User: What surface does this minibinder cover on its target, a bacterial SnoaL-like domain-containing protein?

Target: MSAAANKALVLAFYQQAFNDGRPEQAAVHLGTTYTQHNPGAPDGAEGFIGYVHWLRGQFPELHLDIKRAIAEDDLVVTHSNLHLKPGDLGMAVADLWRVADDKIVEHWDVVQEVPEKSSNDNTMF

Starting binder: SGKSIAELERELEQAYEDLSRAFEALKAVSKRDRRRYAPAKREFKRKVRRYRAVLRELNEARAQ

Co-folded model of the target and the binder:
Amino acid sequence: MSAAANKALVLAFYQQAFNDGRPEQAAVHLGTTYTQHNPGAPDGAEGFIGYVHWLRGQFPELHLDIKRAIAEDDLVVTHSNLHLKPGDLGMAVADLWRVADDKIVEHWDVVQEVPEKSSNDNTMF
Amino acid sequence: SGKSIAELERELEQAYEDLSRAFEALKAVSKRDRRRYAPAKREFKRKVRRYRAVLRELNEARAQ
Repeated sequence: MSAAANKALVLAFYQQAFNDGRPEQAAVHLGTTYTQHNPGAPDGAEGFIGYVHWLRGQFPELHLDIKRAIAEDDLVVTHSNLHLKPGDLGMAVADLWRVADDKIVEHWDVVQEVPEKSSNDNTMF
Repeated sequence: SGKSIAELERELEQAYEDLSRAFEALKAVSKRDRRRYAPAKREFKRKVRRYRAVLRELNEARAQ
């Protein structure tokens, strides 16, 4: 519905699946179709559930730190630090989510490892 | 369920390993290779369903 409602939906979904380790419960927020543009993950709710279980099985202490989110029209952008292990620098993740009829129906991302060295005094977040 | 918690835990670990192998196999197949992609996706979905079923059964046994 509203961009603010779409943002709240995406944030709750992402936290529930990754941090709470409840991808089946989170998947009730996925639409009848869920188109995945990350080449490392399959389409659909079952693909999403399987991907989360696969990732958390490899990294049982992973933690997603969502730094900020913005929403406009039917799109939500999240900017996050994904830690695979406690204390690691992790990954910088930019995600684009499309919401239709109060369901998440499409996803894109860009992922970069956080480097140990930087040409400035700032984090990537 | 008539299985022990220890048996269900072992089954869950095996189901996870099967899921992980099916996922890696799926990632190795191009979507354009329809002859290989559709079967790989079906197998991955089957392993996800099995994993979820074992997890549910284990949770039920632990709640008893």

Expert: The binder's two helices cover a helical face of the target, from Glu46 to Gln58, and the neighboring loop around Pro42. The patch combines exposed glycines and aromatic rings with the acidic Glu24, Asp43 and Glu46. All structures and binding outcomes here are computed from models, not measured. Each candidate is compared with the parent sequence, meaning the best design so far.

User: Would tryptophan in place of the binder's Phe23, with valine in place of Arg49, improve, impair or maintain binding?

Expert: It is predicted to impair binding. Phe23, on the first helix, nestles against the target's Pro42, Tyr51 and Trp54, while Arg49, on the second, only grazes the target's Glu46. The candidate cannot be placed reliably on the target, and the pair doesn't reveal which mutation is responsible.

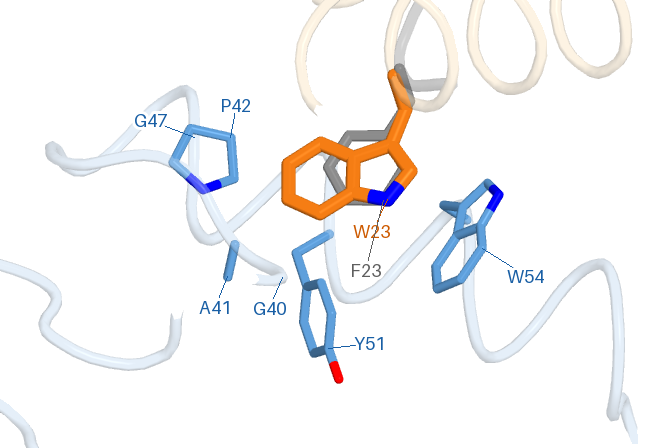
Tryptophan in place of Phe23, overlaid on the parent's pose near target Pro42, Tyr51 and Trp54, with the old side chain gray, the new one orange and target residues blue. Here and below, any dashes link polar atoms that lie close in one sampled model; the text follows the consensus of the predictions, so the two can differ.

User: Does arginine in place of Tyr16, with phenylalanine in place of Arg52, make the association less stable?

Expert: Yes, it is predicted to be less stable. Tyr16, on the first helix, rests on the target's Trp54 and Gly57 and hydrogen-bonds to the backbone of Trp54 and Gln58. Arg52, on the second, leans on the target's Glu24. Both sites change at once, and no dependable pose shows what replaces those contacts.

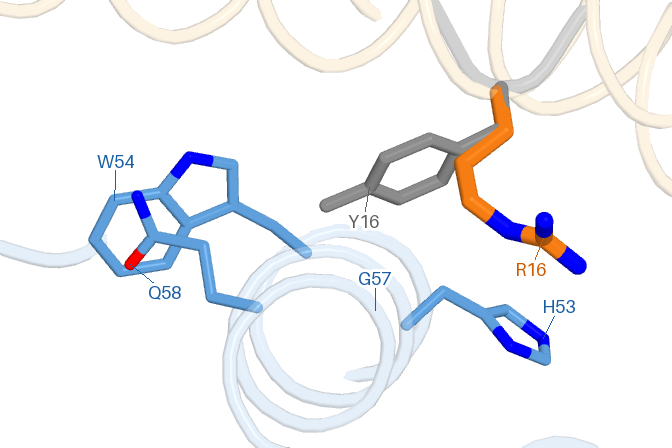
Arginine in place of Tyr16, overlaid on the parent's pose beside target Trp54, Gly57 and Gln58.

User: I'm considering ordering histidine in place of Tyr16 with tryptophan in place of Lys27. Does that bind better or worse?

Expert: Neither; predicted binding is about the same. Histidine keeps the backbone hydrogen bond to target Trp54 and the contact with Gly57, but gives up tyrosine's other interactions. Trp27 touches target Gly40, as lysine does, and adds packing and a backbone hydrogen bond at Pro39. The gains may offset the losses, and the parent sequence stays.

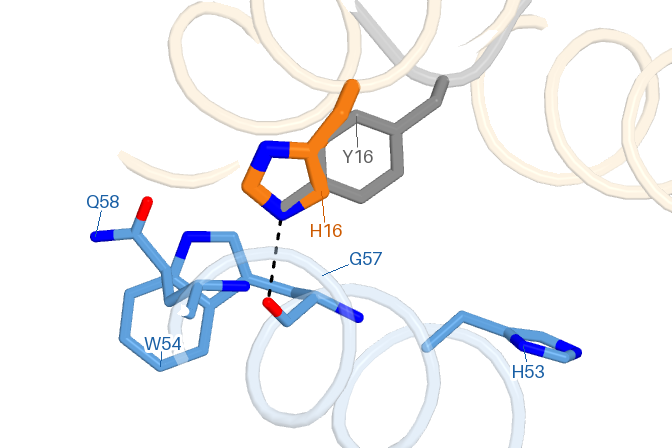
Histidine in place of Tyr16, with target Trp54, Gly57 and Gln58.

User: Does the candidate with tyrosine in place of Leu19 retain less affinity than the parent sequence?

Expert: Yes, it is expected to retain less. Leu19, on the first helix, just brushes the target's His53. With tyrosine the binding pose is uncertain; perhaps the space cannot take a larger, more polar side chain.

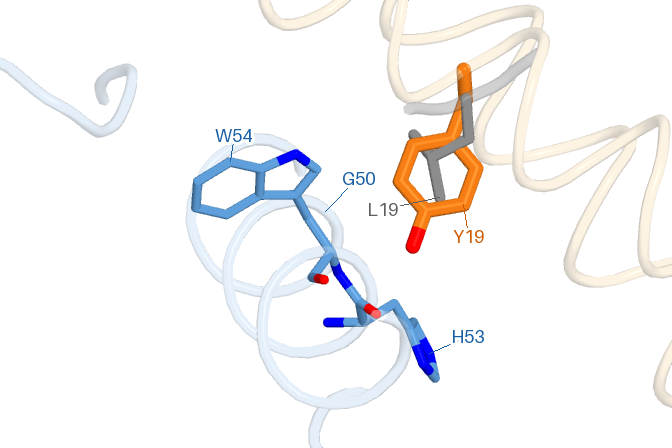
Tyrosine in place of Leu19, near target Gly50, His53 and Trp54.

User: What is your estimate for threonine in place of Phe23 plus arginine in place of Leu26?

Expert: They are expected to impair binding. Both original residues put nonpolar surface against the ring of target Pro42. A small polar side chain and a charged one plausibly cover it poorly, though the model offers no firm arrangement and their effects can't be separated.

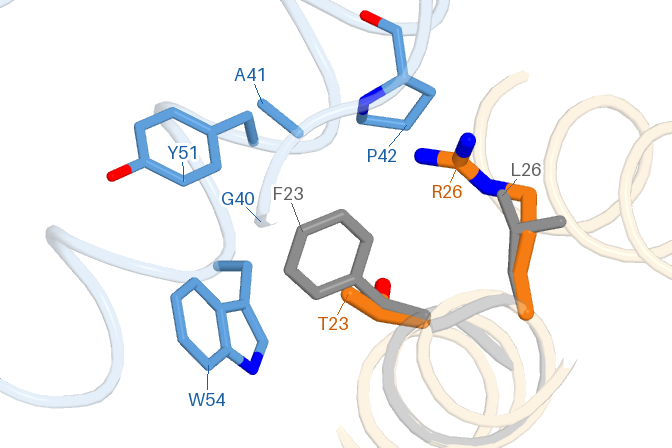
Threonine in place of Phe23 and arginine in place of Leu26, overlaid on the parent's pose around target Pro42, Tyr51 and Trp54.

User: Does arginine in place of Lys41 destabilize the association?

Expert: No, computed stability is about the same. Lys41, on the second helix, hardly reaches the target's Asp43, so exchanging one positive charge for another may matter little. Arginine's own contacts are uncertain, and it is not carried forward.

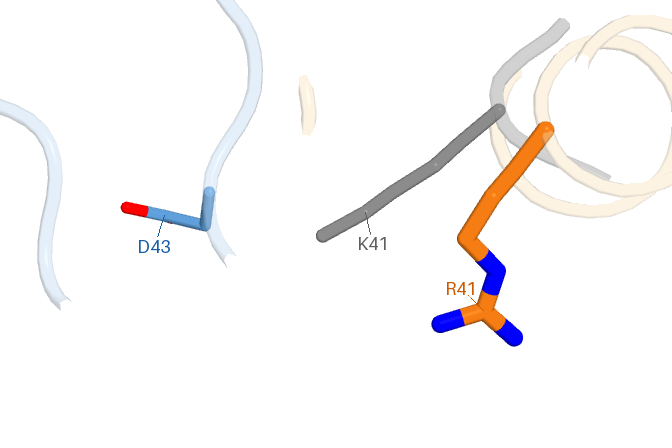
Arginine in place of Lys41, beside target Asp43.

User: Would aspartate in place of Tyr16, with methionine in place of Ser20, bind better or worse?

Expert: Worse; predicted binding drops. The tyrosine ring lying on target Trp54 is removed, while Ser20, which only skims that tryptophan, becomes bulkier. No trustworthy pose emerges, and either mutation could contribute.

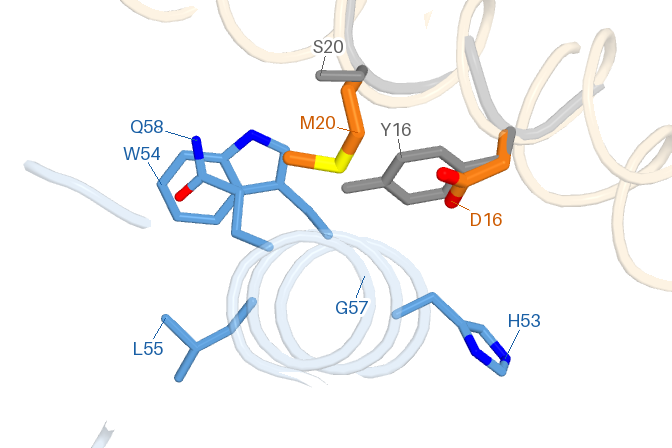
Aspartate in place of Tyr16 and methionine in place of Ser20, overlaid on the parent's pose near target Trp54, Gly57 and Gln58.

User: With only tryptophan in place of Phe23, does the binder retain less affinity?

Expert: Yes, modeled affinity falls even with Arg49 intact. Phenylalanine fits among the target's Pro42, Tyr51 and Trp54, whereas tryptophan yields no convincing placement. The larger double ring is probably too much for this niche.

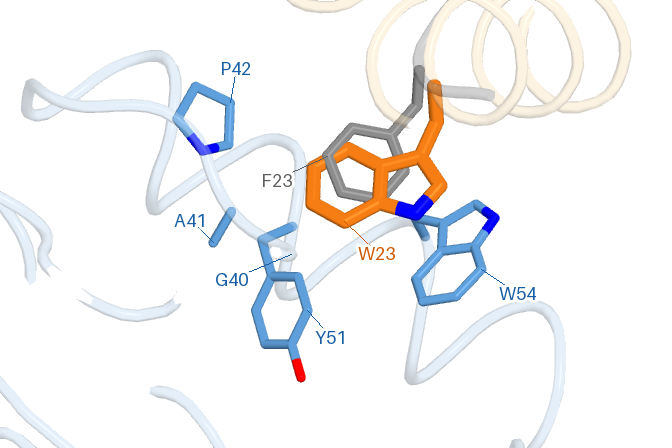
Tryptophan in place of Phe23, among target Pro42, Tyr51 and Trp54.

User: How would isoleucine in place of the binder's Glu24, with tyrosine in place of Phe44, affect binding?

Expert: The pair is predicted to impair it. The binder's Glu24 has only a glancing contact with target Trp54, but Phe44, on the second helix, lies against target Pro42 and Gly50. Burying a hydroxyl there could be costly, although two mutations and an unresolved pose leave that a guess.

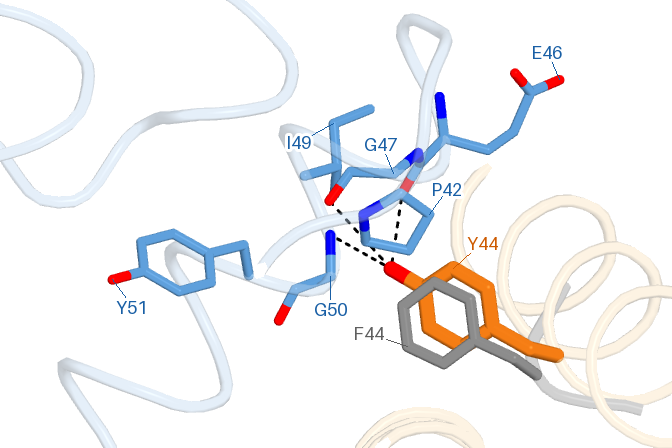
Tyrosine in place of Phe44, near target Pro42, Gly47 and Gly50.

User: Is the association less stable with just aspartate in place of Tyr16?

Expert: Yes, it is predicted to be less stable. The model cannot settle on a pose, but a short, charged side chain seems ill suited to replace a ring spread over the target's Trp54 and Gly57.

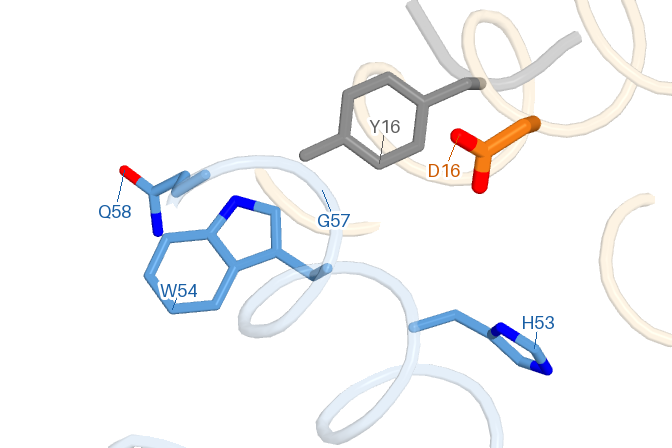
Aspartate in place of Tyr16, with target Trp54, Gly57 and Gln58.

User: If I order phenylalanine in place of Tyr16, should I expect better or worse binding?

Expert: Neither; expect about the same. Phenylalanine loses the hydroxyl and its hydrogen bonds, yet sits against target Trp54, Gly57 and Gln58. This suggests that the ring does most of the work here. The parent sequence keeps tyrosine.

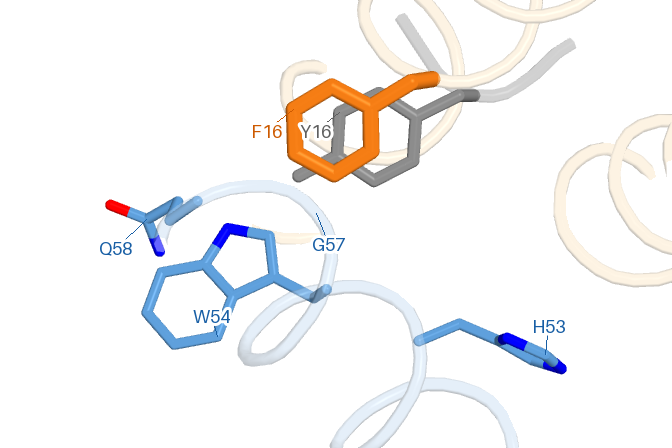
Phenylalanine in place of Tyr16, with target Trp54, Gly57 and Gln58.

User: Does methionine in place of Lys27, with aspartate in place of Asn59, leave less affinity?

Expert: No, the candidate is predicted to hold more, and it becomes the parent sequence. Methionine meets target Gly40 as lysine does, and position 59, late in the second helix, has no lasting contact in either form. Elsewhere, Tyr16 gains a hydrogen bond to target Gln58 and Arg49 settles against target Glu46, while Lys31 loses its salt bridge to target Asp43. These contacts don't clearly explain the gain or credit either mutation.

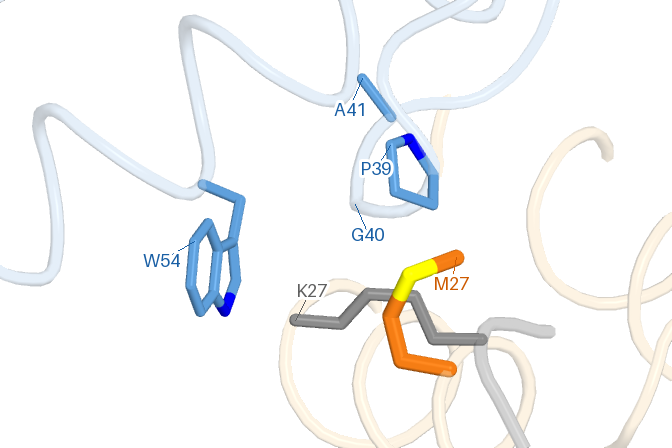
Methionine in place of Lys27, near target Pro39, Gly40 and Ala41.

User: Would phenylalanine in place of Lys41 improve, impair or maintain binding?

Expert: It is predicted to improve binding. In this parent sequence the lysine has no stable partner, whereas phenylalanine rests on target Pro42. Aromatic rings pack well against proline, so it probably extends the nonpolar cover over that loop in a way arginine would not. Phe41 is carried forward.

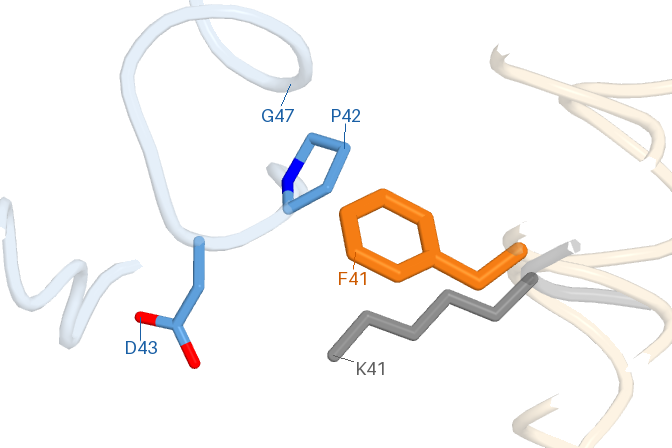
Phenylalanine in place of Lys41, with target Pro42, Asp43 and Gly47.

User: Does tyrosine in place of Val48 make the complex less stable?

Expert: Yes, far less stable in the prediction. Val48, midway along the second helix, sits on target Gly50, where the lack of a side chain lets the helices approach closely. The candidate has no reliable pose; tyrosine may be bulky enough to wedge them apart.

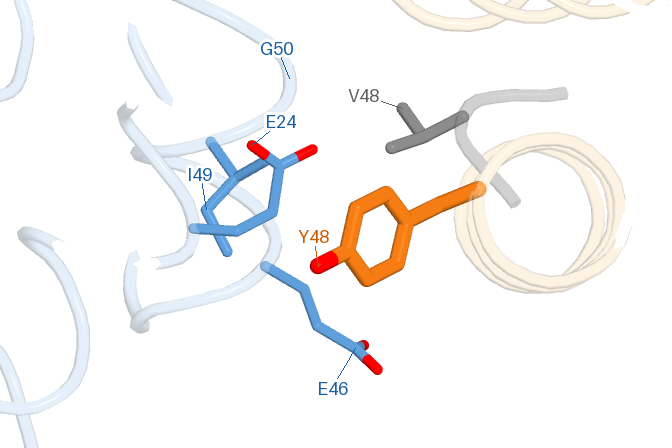
Tyrosine in place of Val48, near target Glu46, Ile49 and Gly50.

User: Is glutamate in place of Met27 better or worse for binding than the parent sequence?

Expert: Worse; computed binding drops. Methionine, on the first helix, lies against target Gly40, which glutamate scarcely reaches. A carboxylate probably prefers water to this loop, and the target's nearby Asp43 may repel it.

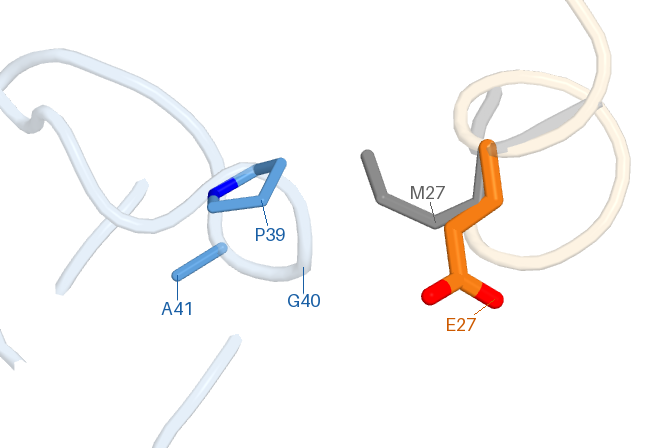
Glutamate in place of Met27, beside target Pro39, Gly40 and Ala41.

User: With phenylalanine in place of Tyr37 and glycine in place of Arg49, is less affinity retained?

Expert: Yes, predicted affinity is much lower. Position 37 makes no persistent contact either way. Glycine removes the salt bridge that Arg49 now forms with target Glu46, and Tyr16 also loses a hydrogen bond to target Gln58. The lost charge pair and glycine's tendency to loosen helices are plausible causes, but a role for position 37 can't be excluded.

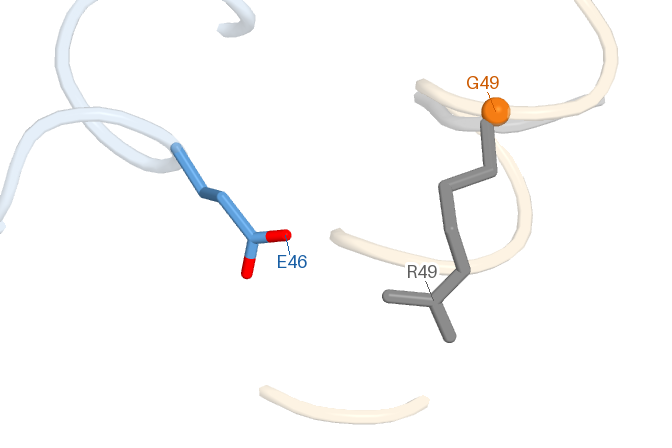
Glycine in place of Arg49, with target Glu46.

User: What is your estimate for valine in place of Arg52?

Expert: It is expected to improve binding by a wide margin. Arginine contacts the target's Glu24 and Ile49 and forms a salt bridge with that glutamate; valine keeps only the packing on Glu24. However, the binder's Phe44, Val48 and Leu55 gain contacts with target Gly47, Ile49 and Arg22, respectively. The smaller side chain seems to let the second helix seat more closely, outweighing the salt bridge. Val52 joins the parent sequence.

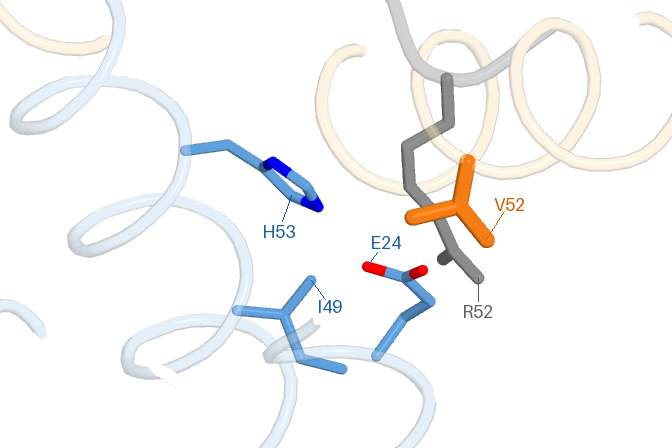
Valine in place of Arg52, near target Glu24, Ile49 and His53.

User: Does valine in place of Asp59 make the association less stable?

Expert: Yes, modeled stability falls sharply. In the current parent sequence, Asp59 forms a salt bridge with target Arg22. Valine only brushes that arginine, and the binder's Leu55 loses its contact with it too. The charge pair appears to hold this end of the helix against the target.

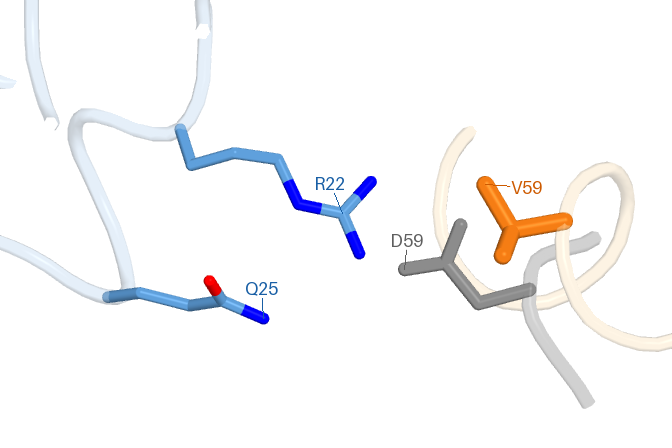
Valine in place of Asp59, beside target Arg22 and Gln25.

User: Which design ranks highest overall?

Expert: The one with methionine in place of Lys27, phenylalanine in place of Lys41, valine in place of Arg52 and aspartate in place of Asn59. It is predicted to bind far better than the starting binder, with a confidently modeled interface.

Its sequence is: SGKSIAELERELEQAYEDLSRAFEALMAVSKRDRRRYAPAFREFKRKVRRYVAVLRELDEARAQ

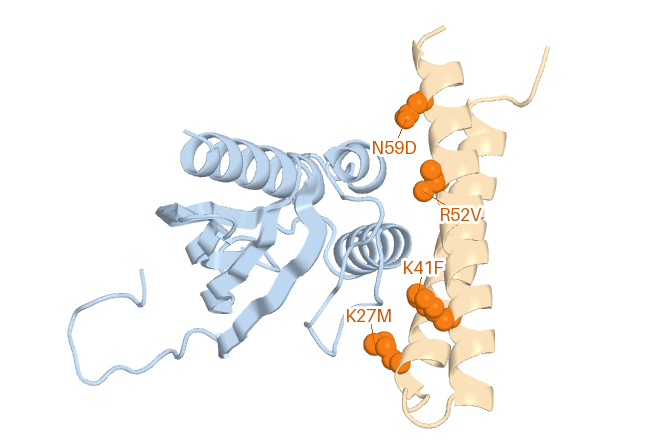
The whole final complex, with the target pale blue, the binder pale orange and the side chains that differ from the start as orange spheres.

User: So what does this target want from a binder?

Expert: The predictions favor a nonpolar cluster around target Pro42, built from the binder's Phe23, Leu26, Phe41 and Phe44. They also favor an aromatic ring at binder position 16, over target Trp54 and Gly57, where tyrosine and phenylalanine do about equally well. Along the second helix they prefer compact side chains at positions 48 and 52, with complementary charges at the edges: Asp59 for target Arg22 and, less certainly, Arg49 for target Glu46.

They disfavor tyrosine at binder positions 19 and 48, tryptophan at 23, aspartate at 16, glutamate at 27 and valine at 59. Salt bridges are best judged individually: the one at position 59 appears valuable, while at 52 the predictions favor giving one up for closer packing.